Client: The target is the putative ribosomal protein L32-like protein from Trypanosoma: MTGSLQIEKIVRPMRSIAVFGSSTTARSTPEWEQARHMGALAAQHGFSVITGGYGGSMEAVSQGARETIQQQGQKTDLPPQVIGVTASVVFPHRNPRGNKYLTRQIDASSIMERIQHVISMSRYFVVLPGSLGSLQELICIWILSLLQREGIPKPVIIAFRDPWEKCILDVCRTLNVADTTLQLLHFVNSTKEAMQLILEDTMSHSFL

The starting nanobody, numbered sequentially, is: EVQLVESGGGLVQAGGSLRLSCVASGIDIEDVIMAWYRQPPGNERDWVATIFSSSEKYADSVKGRFTVSRDNAKNTLYLQMNSLEPEDTATYYCWDHLYDIWGQGTLVTVSS

The two are predicted to dock like this:
Amino acid sequence: MTGSLQIEKIVRPMRSIAVFGSSTTARSTPEWEQARHMGALAAQHGFSVITGGYGGSMEAVSQGARETIQQQGQKTDLPPQVIGVTASVVFPHRNPRGNKYLTRQIDASSIMERIQHVISMSRYFVVLPGSLGSLQELICIWILSLLQREGIPKPVIIAFRDPWEKCILDVCRTLNVADTTLQLLHFVNSTKEAMQLILEDTMSHSFL
Amino acid sequence: EVQLVESGGGLVQAGGSLRLSCVASGIDIEDVIMAWYRQPPGNERDWVATIFSSSEKYADSVKGRFTVSRDNAKNTLYLQMNSLEPEDTATYYCWDHLYDIWGQGTLVTVSS
């Protein structure tokens, strides 16, 4: 954590999108460009982006957002931020400052603190294609959404249909997960569809 | 530099109508979530109406009486206020979601 700026002044959950995805996504792949596009769309619409702050899809999302913010120029005193929630104690071999596109870093002292920061900073969650790490994040947010407290906006959880829909439906069938719990997840086919869901929700909660 | 400049406020009798305008510069309001808010004297700022693309949303207290619209060619947001009531008295503000910028406000006073 650098400077004296309070998180509450730069992070507003209704104006933030947390994006999860593979830490190993390679540059110049369709997966990298999808992640980059998600970040660009978020910033184009005035949203800060929040990731785990490291490489792969996290870096791609950060890149798309940062490039868009720079293209827009300084238009406001509180521009969208590119936020990484790192955990340098847990990941000592990664860059302690995260990827080069971050405008803000929050370094957590544990995995649990890291996810707590992400949950508290955003209403919107986008889960890109990924593997076990992304699944862990999806499950964590999904379960935590069942603990929604009064006065806190209910999370909007969006996962890419490929690969997550079949994976999650199989889990729900095997473990007898209630349909009402499954309905907390929104499956999409594209970054544009994800962004459209977010914007529709934003219109419905503009006074919040 | 982004600026939103409201106009069209004034004194009007209950039952009357006013049309507020918000001229935007430094931002293209097409495909931007735009909203009207109002601050009654001595009270907090309340949401009035929001417009995005072809969708509009209204606070319950103004539904059926107020209409939000925009003219993309003039880069201007409007609020048509009909059947005005004394409780509509407030300073009305234009707001954009993209940059989170507020206008200076325009005062509407509804006399009984």
């Amino acid at each position: 954590m650098t400077g004296s700026l309070q998180i509450e002044k730069i992070v507003r959950p209704m104006r933030s999108i947390a994006v999860f995805g593979s830490s190993t996504t390679a540059r110049s792949t369709p997966e990298w460009e999808q992640a980059r596009h998600m970040g660009a769309l978020a910033a184009q619409h005035g949203f800060s982006v929040i990731t785990g702050g490291y490489g792969g899809s996290m870096e791609a999302v950060s890149q798309g957002a940062r490039e868009t913010i720079q293209q827009q120029g300084q238009k406001t005193d509180l521009p969208p931020q590119v936020i990484g929630v790192t955990a340098s104690v847990v990941f000592p071999h990664r860059n302690p400052r995260g990827n080069k596109y971050l405008t803000r870093q929050i370094d957590a002292s544990s995995i649990m603190e890291r996810i707590q920061h992400v949950i508290s900073m955003s209403r919107y969650f986008v889960v890109l294609p990924g593997s076990l790490g992304s699944l862990q994040e999806l499950i964590c947010i999904w379960i935590l959404s069942l603990l929604q407290r009064e006065g806190i906006p209910k999370p909007v959880i969006i996962a890419f249909r490929d690969p997550w829909e079949k994976c999650i439906l199989d889990v729900c069938r095997t473990l007898n997960v209630a349909d009402t719990t499954l309905q907390l997840l929104h499956f999409v086919n594209s970054t544009k569809e994800a962004m459209q869901l977010i914007l529709e929700d934003t219109m419905s909660h503009s006074f919040l | 530099e982004v600026q939103l400049v409201e106009s069209g406020g004034g004194l009007v009798q209950a039952g009357g109508s006013l049309r507020l305008s918000c001229v935007a510069s430094g931002i293209d309001i097409e495909d931007v979530i735009m909203a009207w808010y109002r601050q009654p004297p001595g009270n907090e700022r309340d949401w009035v109406a929001t417009i995005f693309s072809s969708s509009e949303k209204y606070a319950d207290s103004v539904k059926g009486r107020f209409t939000v619209s925009r003219d993309n060619a003039k880069n201007t947001l409007y609020l048509q206020m009909n059947s005005l009531e004394p409780e509509d008295t407030a300073t009305y503000y234009c707001w954009d979601h993209l940059y989170d910028i507020w206008g200076q406000g325009t005062l509407v006073t509804v006399s009984s």

Consultant: Nothing here is measured; all structures and effects on binding are computed predictions.

Client: What would you expect from mutating the binder's Phe52 to Ile and Trp95 to Ala?

Consultant: Phe52 in CDR2 rests on the target's Leu199 and Met203, while Trp95 in CDR3 grazes its Arg15. Expect much weaker binding than the starting design, which stays the reference. No reliable pose emerges. Losing aromatic bulk may matter, but the two mutations cannot be separated.

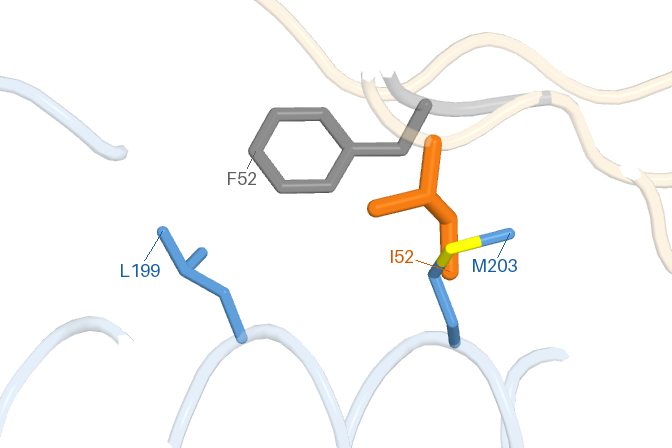
Phe52 to Ile, overlaid on the reference pose near Leu199 and Met203, with the old side chain gray, the new one orange and target residues blue. Dashes in these pictures mark polar contacts in a single prediction; the text follows the consensus of the predictions, so the two can differ.

Client: How should the Tyr99 to Phe variant rank against the reference?

Consultant: Tyr99 in CDR3 lies against target loop residues Lys75 and Thr76, with a backbone hydrogen bond to the latter. The variant is predicted to rank below the reference. Phe keeps that bond and the Lys75 contact but loses the packing against Thr76, so the hydroxyl may help seat the ring.

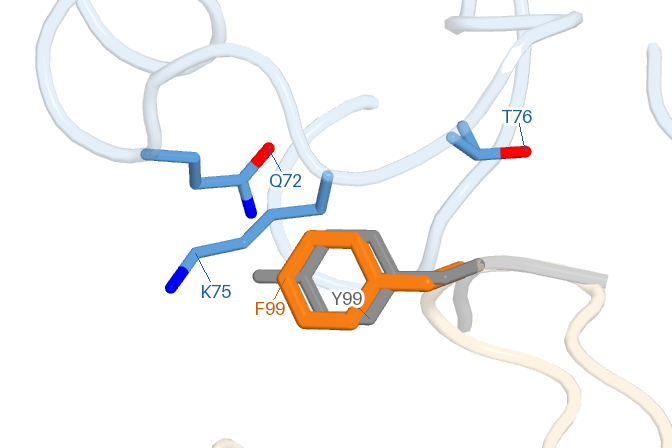
Tyr99 to Phe beside target Gln72, Lys75 and Thr76.

Client: Should I expect Phe52 to Asp to leave binding intact?

Consultant: That ring covers Leu199 and Met203 on a target helix. Expect a large change for the worse, with no dependable pose. A short, charged side chain probably suits this hydrophobic patch poorly.

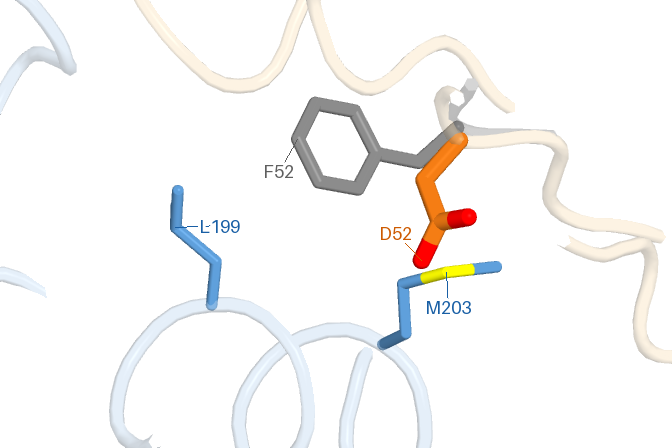
Phe52 to Asp, overlaid on the reference pose near target Leu199 and Met203.

Client: How would binding shift with Asp31 to Tyr and Trp95 to Glu?

Consultant: Asp31 in CDR1 only brushes the target's His45, as Trp95 does its Arg15. Predicted binding weakens sharply, and the binder has no convincing placement. Such slight contacts do not explain the loss, though Trp95 might support the binder's own structure.

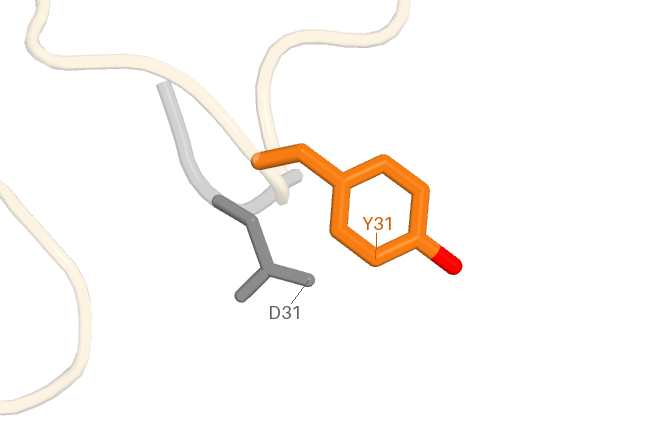
Asp31 to Tyr, overlaid on the reference pose, with no target residue close enough to draw.

Client: Would Ser55 to Tyr with Ile101 to Val raise or lower binding?

Consultant: Ser55 in CDR2 touches target Met203, and Ile101 in CDR3 skims target Lys75 and Thr76. The pair is predicted to lower binding greatly, leaving the pose uncertain. Tyrosine might crowd the helix, but either mutation could be responsible.

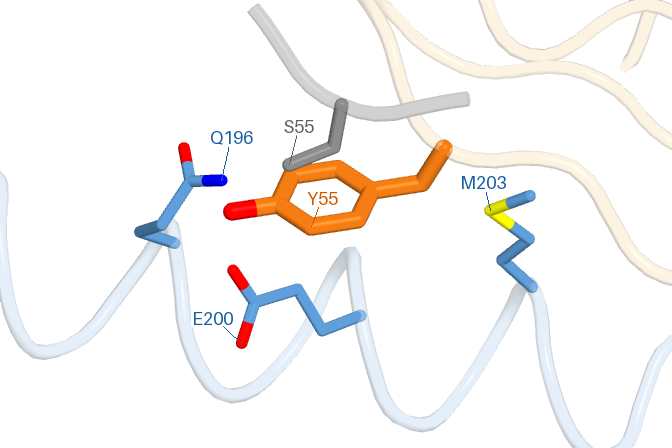
Ser55 to Tyr near target Gln196, Glu200 and Met203.

Client: Would you expect His97 to Phe to loosen the binder's hold?

Consultant: His97 in CDR3 sits among the target's Arg15, Phe47 and Thr202, hydrogen bonding to Arg15 and the His45 backbone. No, the predicted hold tightens, and this becomes the reference. Phe gives up the side-chain hydrogen bonds, keeps the backbone bond to Arg15 and the packing, and also reaches target Phe207. The binder's Asp100 stops packing against Arg15. The partly aromatic pocket seems to prefer a larger nonpolar ring.

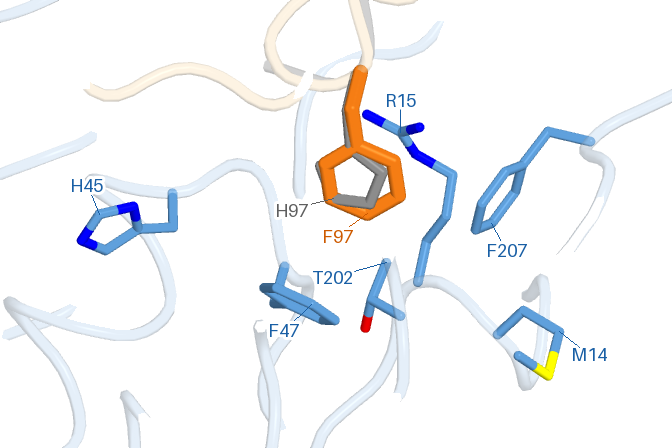
His97 to Phe among target Arg15, His45, Phe47, Thr202 and Phe207.

Client: What would you expect from Ser55 to Leu, Leu98 to Arg and Asp100 to Glu?

Consultant: Ser55 meets target Met203. In CDR3, Leu98 touches target His45 and makes a backbone hydrogen bond to Arg15, while Asp100 forms a salt bridge with target Arg12. Expect stronger binding; all three carry forward. Leu55 now lies against target Glu200, and Arg98 against Gln44 and His45, without that backbone bond. Glu100 bridges both target arginines, plausibly through its longer reach. The binder's Ile33 and framework Trp47 gain contact with target Phe207, while framework Tyr37 and Arg45 release the target's tail. No single mutation can take the credit.

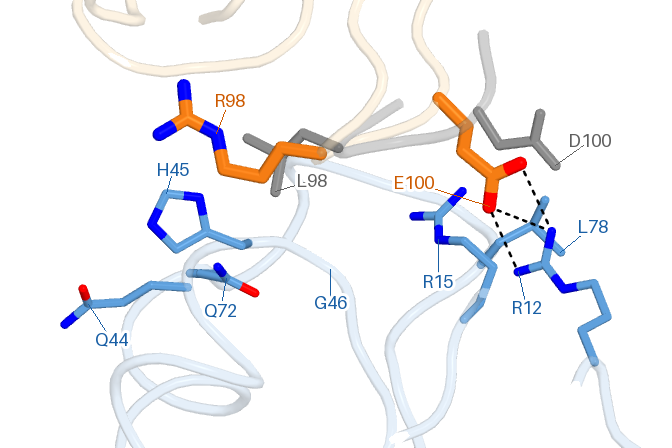
Leu98 to Arg and Asp100 to Glu near target Arg12, Arg15, Gln44 and His45.

Client: Where should Ile33 to Phe with Glu100 to Phe rank?

Consultant: Ile33 in CDR1 nestles against target Thr202, Met203 and Phe207, and Glu100 pairs with the two arginines. The prediction puts this far below the reference, without a trustworthy pose. Phe100 cannot form salt bridges, and Phe33 may be too bulky.

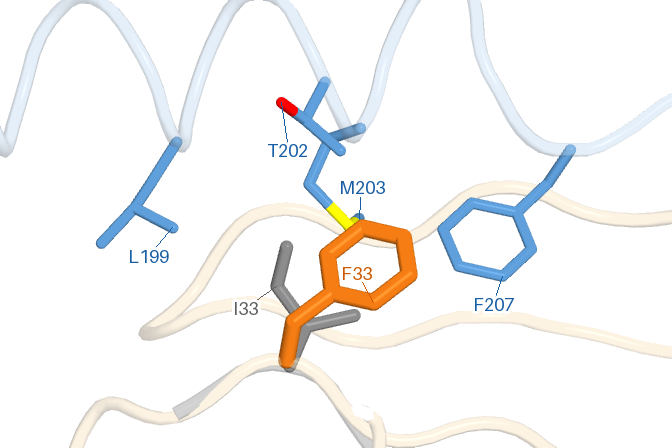
Ile33 to Phe, overlaid on the reference pose near target Leu199, Thr202, Met203 and Phe207.

Client: Would Thr50 to Ser and Phe97 to Ile leave binding intact, or change it?

Consultant: Thr50 in CDR2 contacts target Met203 and Phe207; Phe97 fills the pocket of Arg15, Phe47 and Thr202. Predicted binding changes greatly for the worse. Ser50 retains only Met203 and Ile97 only Arg15, and the binder's Lys57 loses a hydrogen bond to the Phe207 backbone. Both smaller side chains probably leave gaps.

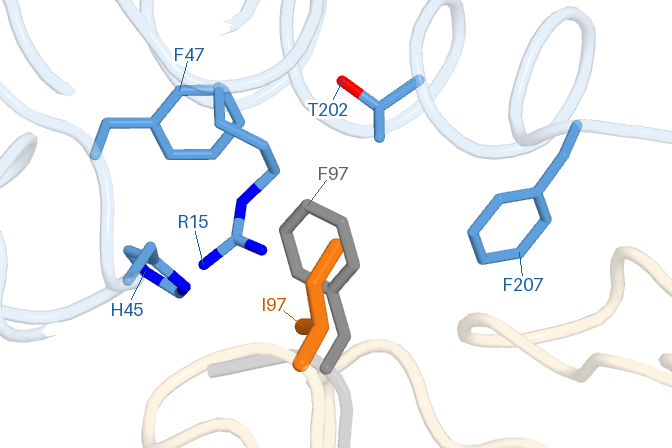
Phe97 to Ile among target Arg15, Phe47, Thr202 and Phe207.

Client: How would binding shift if the binder took on Ser53 to Gln and Arg98 to Lys?

Consultant: Ser53 in CDR2 has no lasting target contact, and Arg98 leans on target Gln44 and His45. Binding is predicted to strengthen, making this the reference. Gln53 hydrogen bonds to target Gln196, and Lys98 trades the packing for a hydrogen bond to the Gln44 backbone. Either new bond could account for the gain.

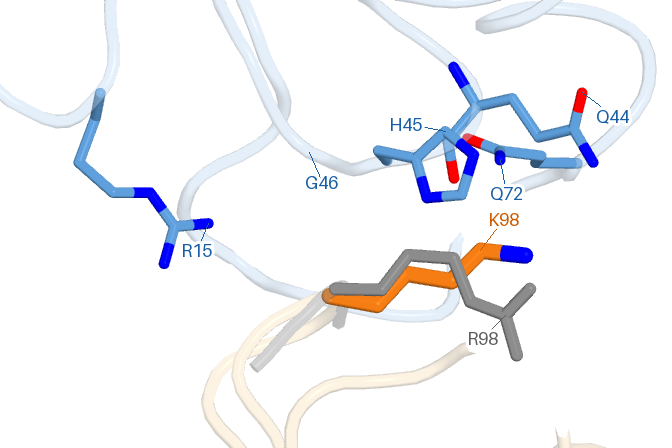
Arg98 to Lys beside target Gln44, His45 and Gly46.

Client: Would Ile33 to Leu with Glu100 to Gly raise or lower binding?

Consultant: Ile33 touches target Thr202, Met203 and Phe207, while Glu100 holds target Arg12 and Arg15. Expect them to lower it considerably. Leu33 misses Phe207, Gly100 loses both salt bridges, and the binder's Gly26 loses its hydrogen bond to target Lys75. Lost charge pairing and a more flexible CDR3 may both contribute.

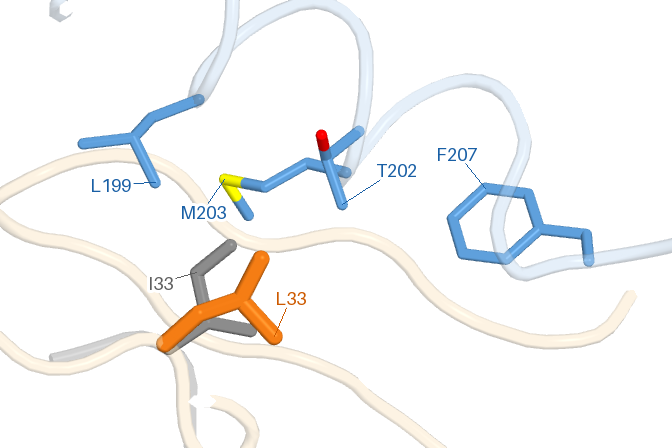
Ile33 to Leu near target Leu199, Thr202, Met203 and Phe207.

Client: Would Ile51 to Trp, Lys98 to Arg and Tyr99 to Ile loosen the hold?

Consultant: Ile51 in CDR2 grazes target Met203, Lys98 bonds to target Gln44, and Tyr99 now spans target Gln72, Lys75 and Thr76. Yes, the modelled hold loosens greatly. Trp51 remains peripheral, and Arg98 rests on Gln44 and His45 again. Ile99 contacts only target Gln74, and the binder's Val2 and Gly26 let go of Lys75. That disturbed loop contact suggests position 99 matters, though it is not isolated here.

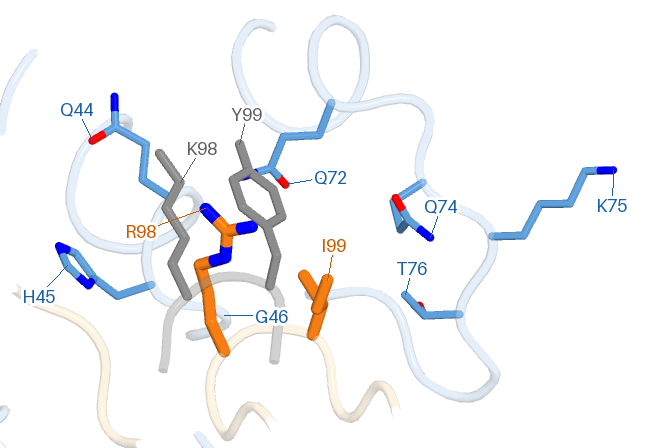
Lys98 to Arg and Tyr99 to Ile near target Gln44, His45, Gln74, Lys75 and Thr76.

Client: What would you expect from Phe52 to Ile together with Tyr99 to Phe?

Consultant: Phe52 covers target Leu199 and Met203, and Tyr99 lies along target Gln72, Lys75 and Thr76. Expect far weaker binding. Ile52 loses Leu199, while Phe99 loses Gln72 and the backbone bond to Thr76. New contacts from the binder's Asp31 to Gln44 and Ile33 to Leu199 apparently do not compensate.

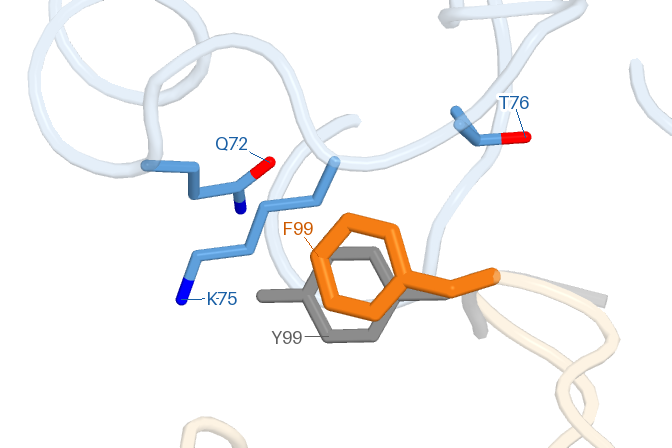
Tyr99 to Phe with target Gln72, Lys75 and Thr76.

Client: How should a variant with Gly26 to Gln, Ile51 to Met and Phe97 to Glu rank?

Consultant: The backbone of Gly26 in CDR1 bonds to target Lys75, Ile51 hardly meets target Met203, and Phe97 occupies its pocket. The predicted rank is far below the reference, with no settled pose. Burying a charge beside target Phe47 is a plausible cause, although the other mutations may contribute.

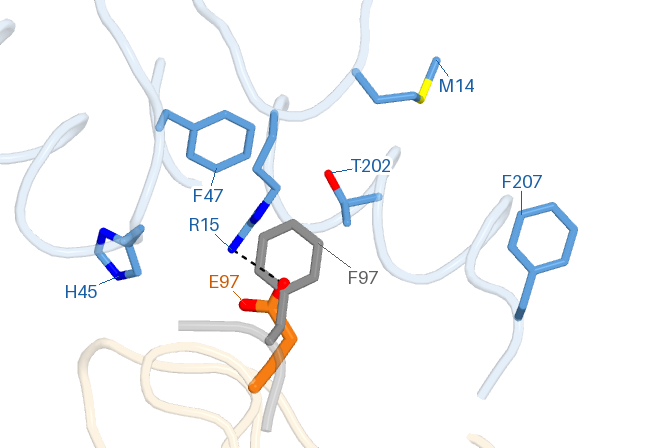
Phe97 to Glu among target Arg15, Phe47, Thr202 and Phe207.

Client: Should I expect Gly26 to Tyr and Lys98 to Asp to change binding?

Consultant: Gly26 and Lys98 hydrogen bond to target Lys75 and Gln44, respectively. Expect a change for the worse. Tyr26 finds no stable contact, and Asp98 bonds to target His45 instead. The binder's Val2, Leu55 and Lys57 also lose packing, so the new bond probably cannot offset the losses.

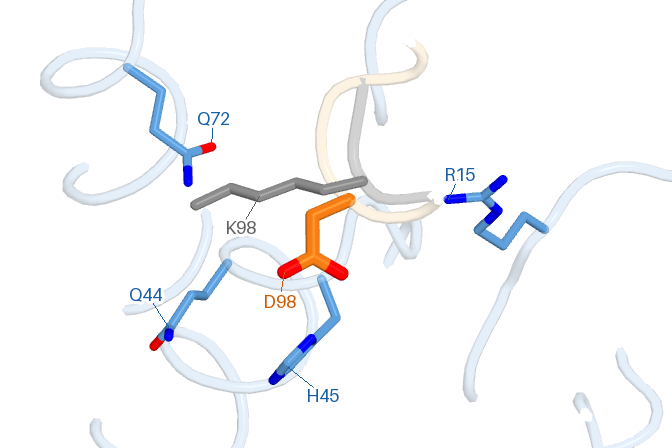
Lys98 to Asp near target Arg15, Gln44, His45 and Gln72.

Client: How would binding shift with Phe97 to Leu?

Consultant: Phe97 presses against target Arg15, Phe47 and Thr202. Binding is predicted to weaken. Leu keeps Arg15, including the backbone bond, and Phe47, but falls short of Thr202. Hydrophobicity alone seems insufficient without the ring's size and shape.

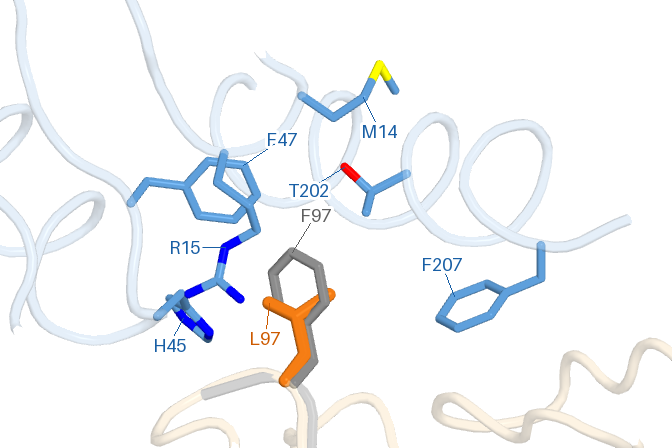
Phe97 to Leu among target Arg15, Phe47, Thr202 and Phe207.

Client: Which design is best overall?

Consultant: The one carrying Ser53 to Gln, Ser55 to Leu, His97 to Phe, Leu98 to Lys and Asp100 to Glu: EVQLVESGGGLVQAGGSLRLSCVASGIDIEDVIMAWYRQPPGNERDWVATIFQSLEKYADSVKGRFTVSRDNAKNTLYLQMNSLEPEDTATYYCWDFKYEIWGQGTLVTVSS

It is predicted to bind far better than the start, with a confidently modelled interface.

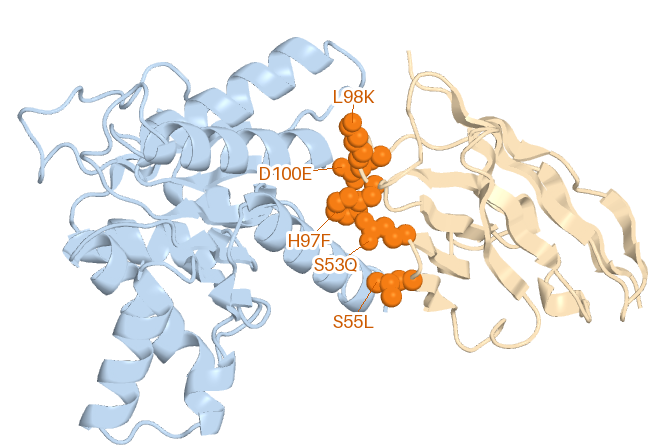
The whole final complex, with the target pale blue, the binder pale orange and side chains that differ from the start as orange spheres.

Client: What does this target want from a binder?

Consultant: The predictions favor three aromatic anchors, each supported by a single mutation: Phe97 against target Arg15, Phe47 and Thr202; Phe52 on target Leu199 and Met203; and Tyr99 along target Lys75 and Thr76.

Less certainly, because these positions change in groups, they favor Glu100 between the target's Arg12 and Arg15, and branched side chains at Ile33, Thr50 and Leu55 around target Met203. Hydrogen bonds complete the interface, from the binder's Gln53, Lys98 and Gly26 to the target's Gln196, Gln44 and Lys75, respectively.

They argue against shrinking the anchors or making them acidic, and against removing Tyr99's hydroxyl. More tentatively, they disfavor losing the charge at binder position 100 or replacing Ile33 or Trp95.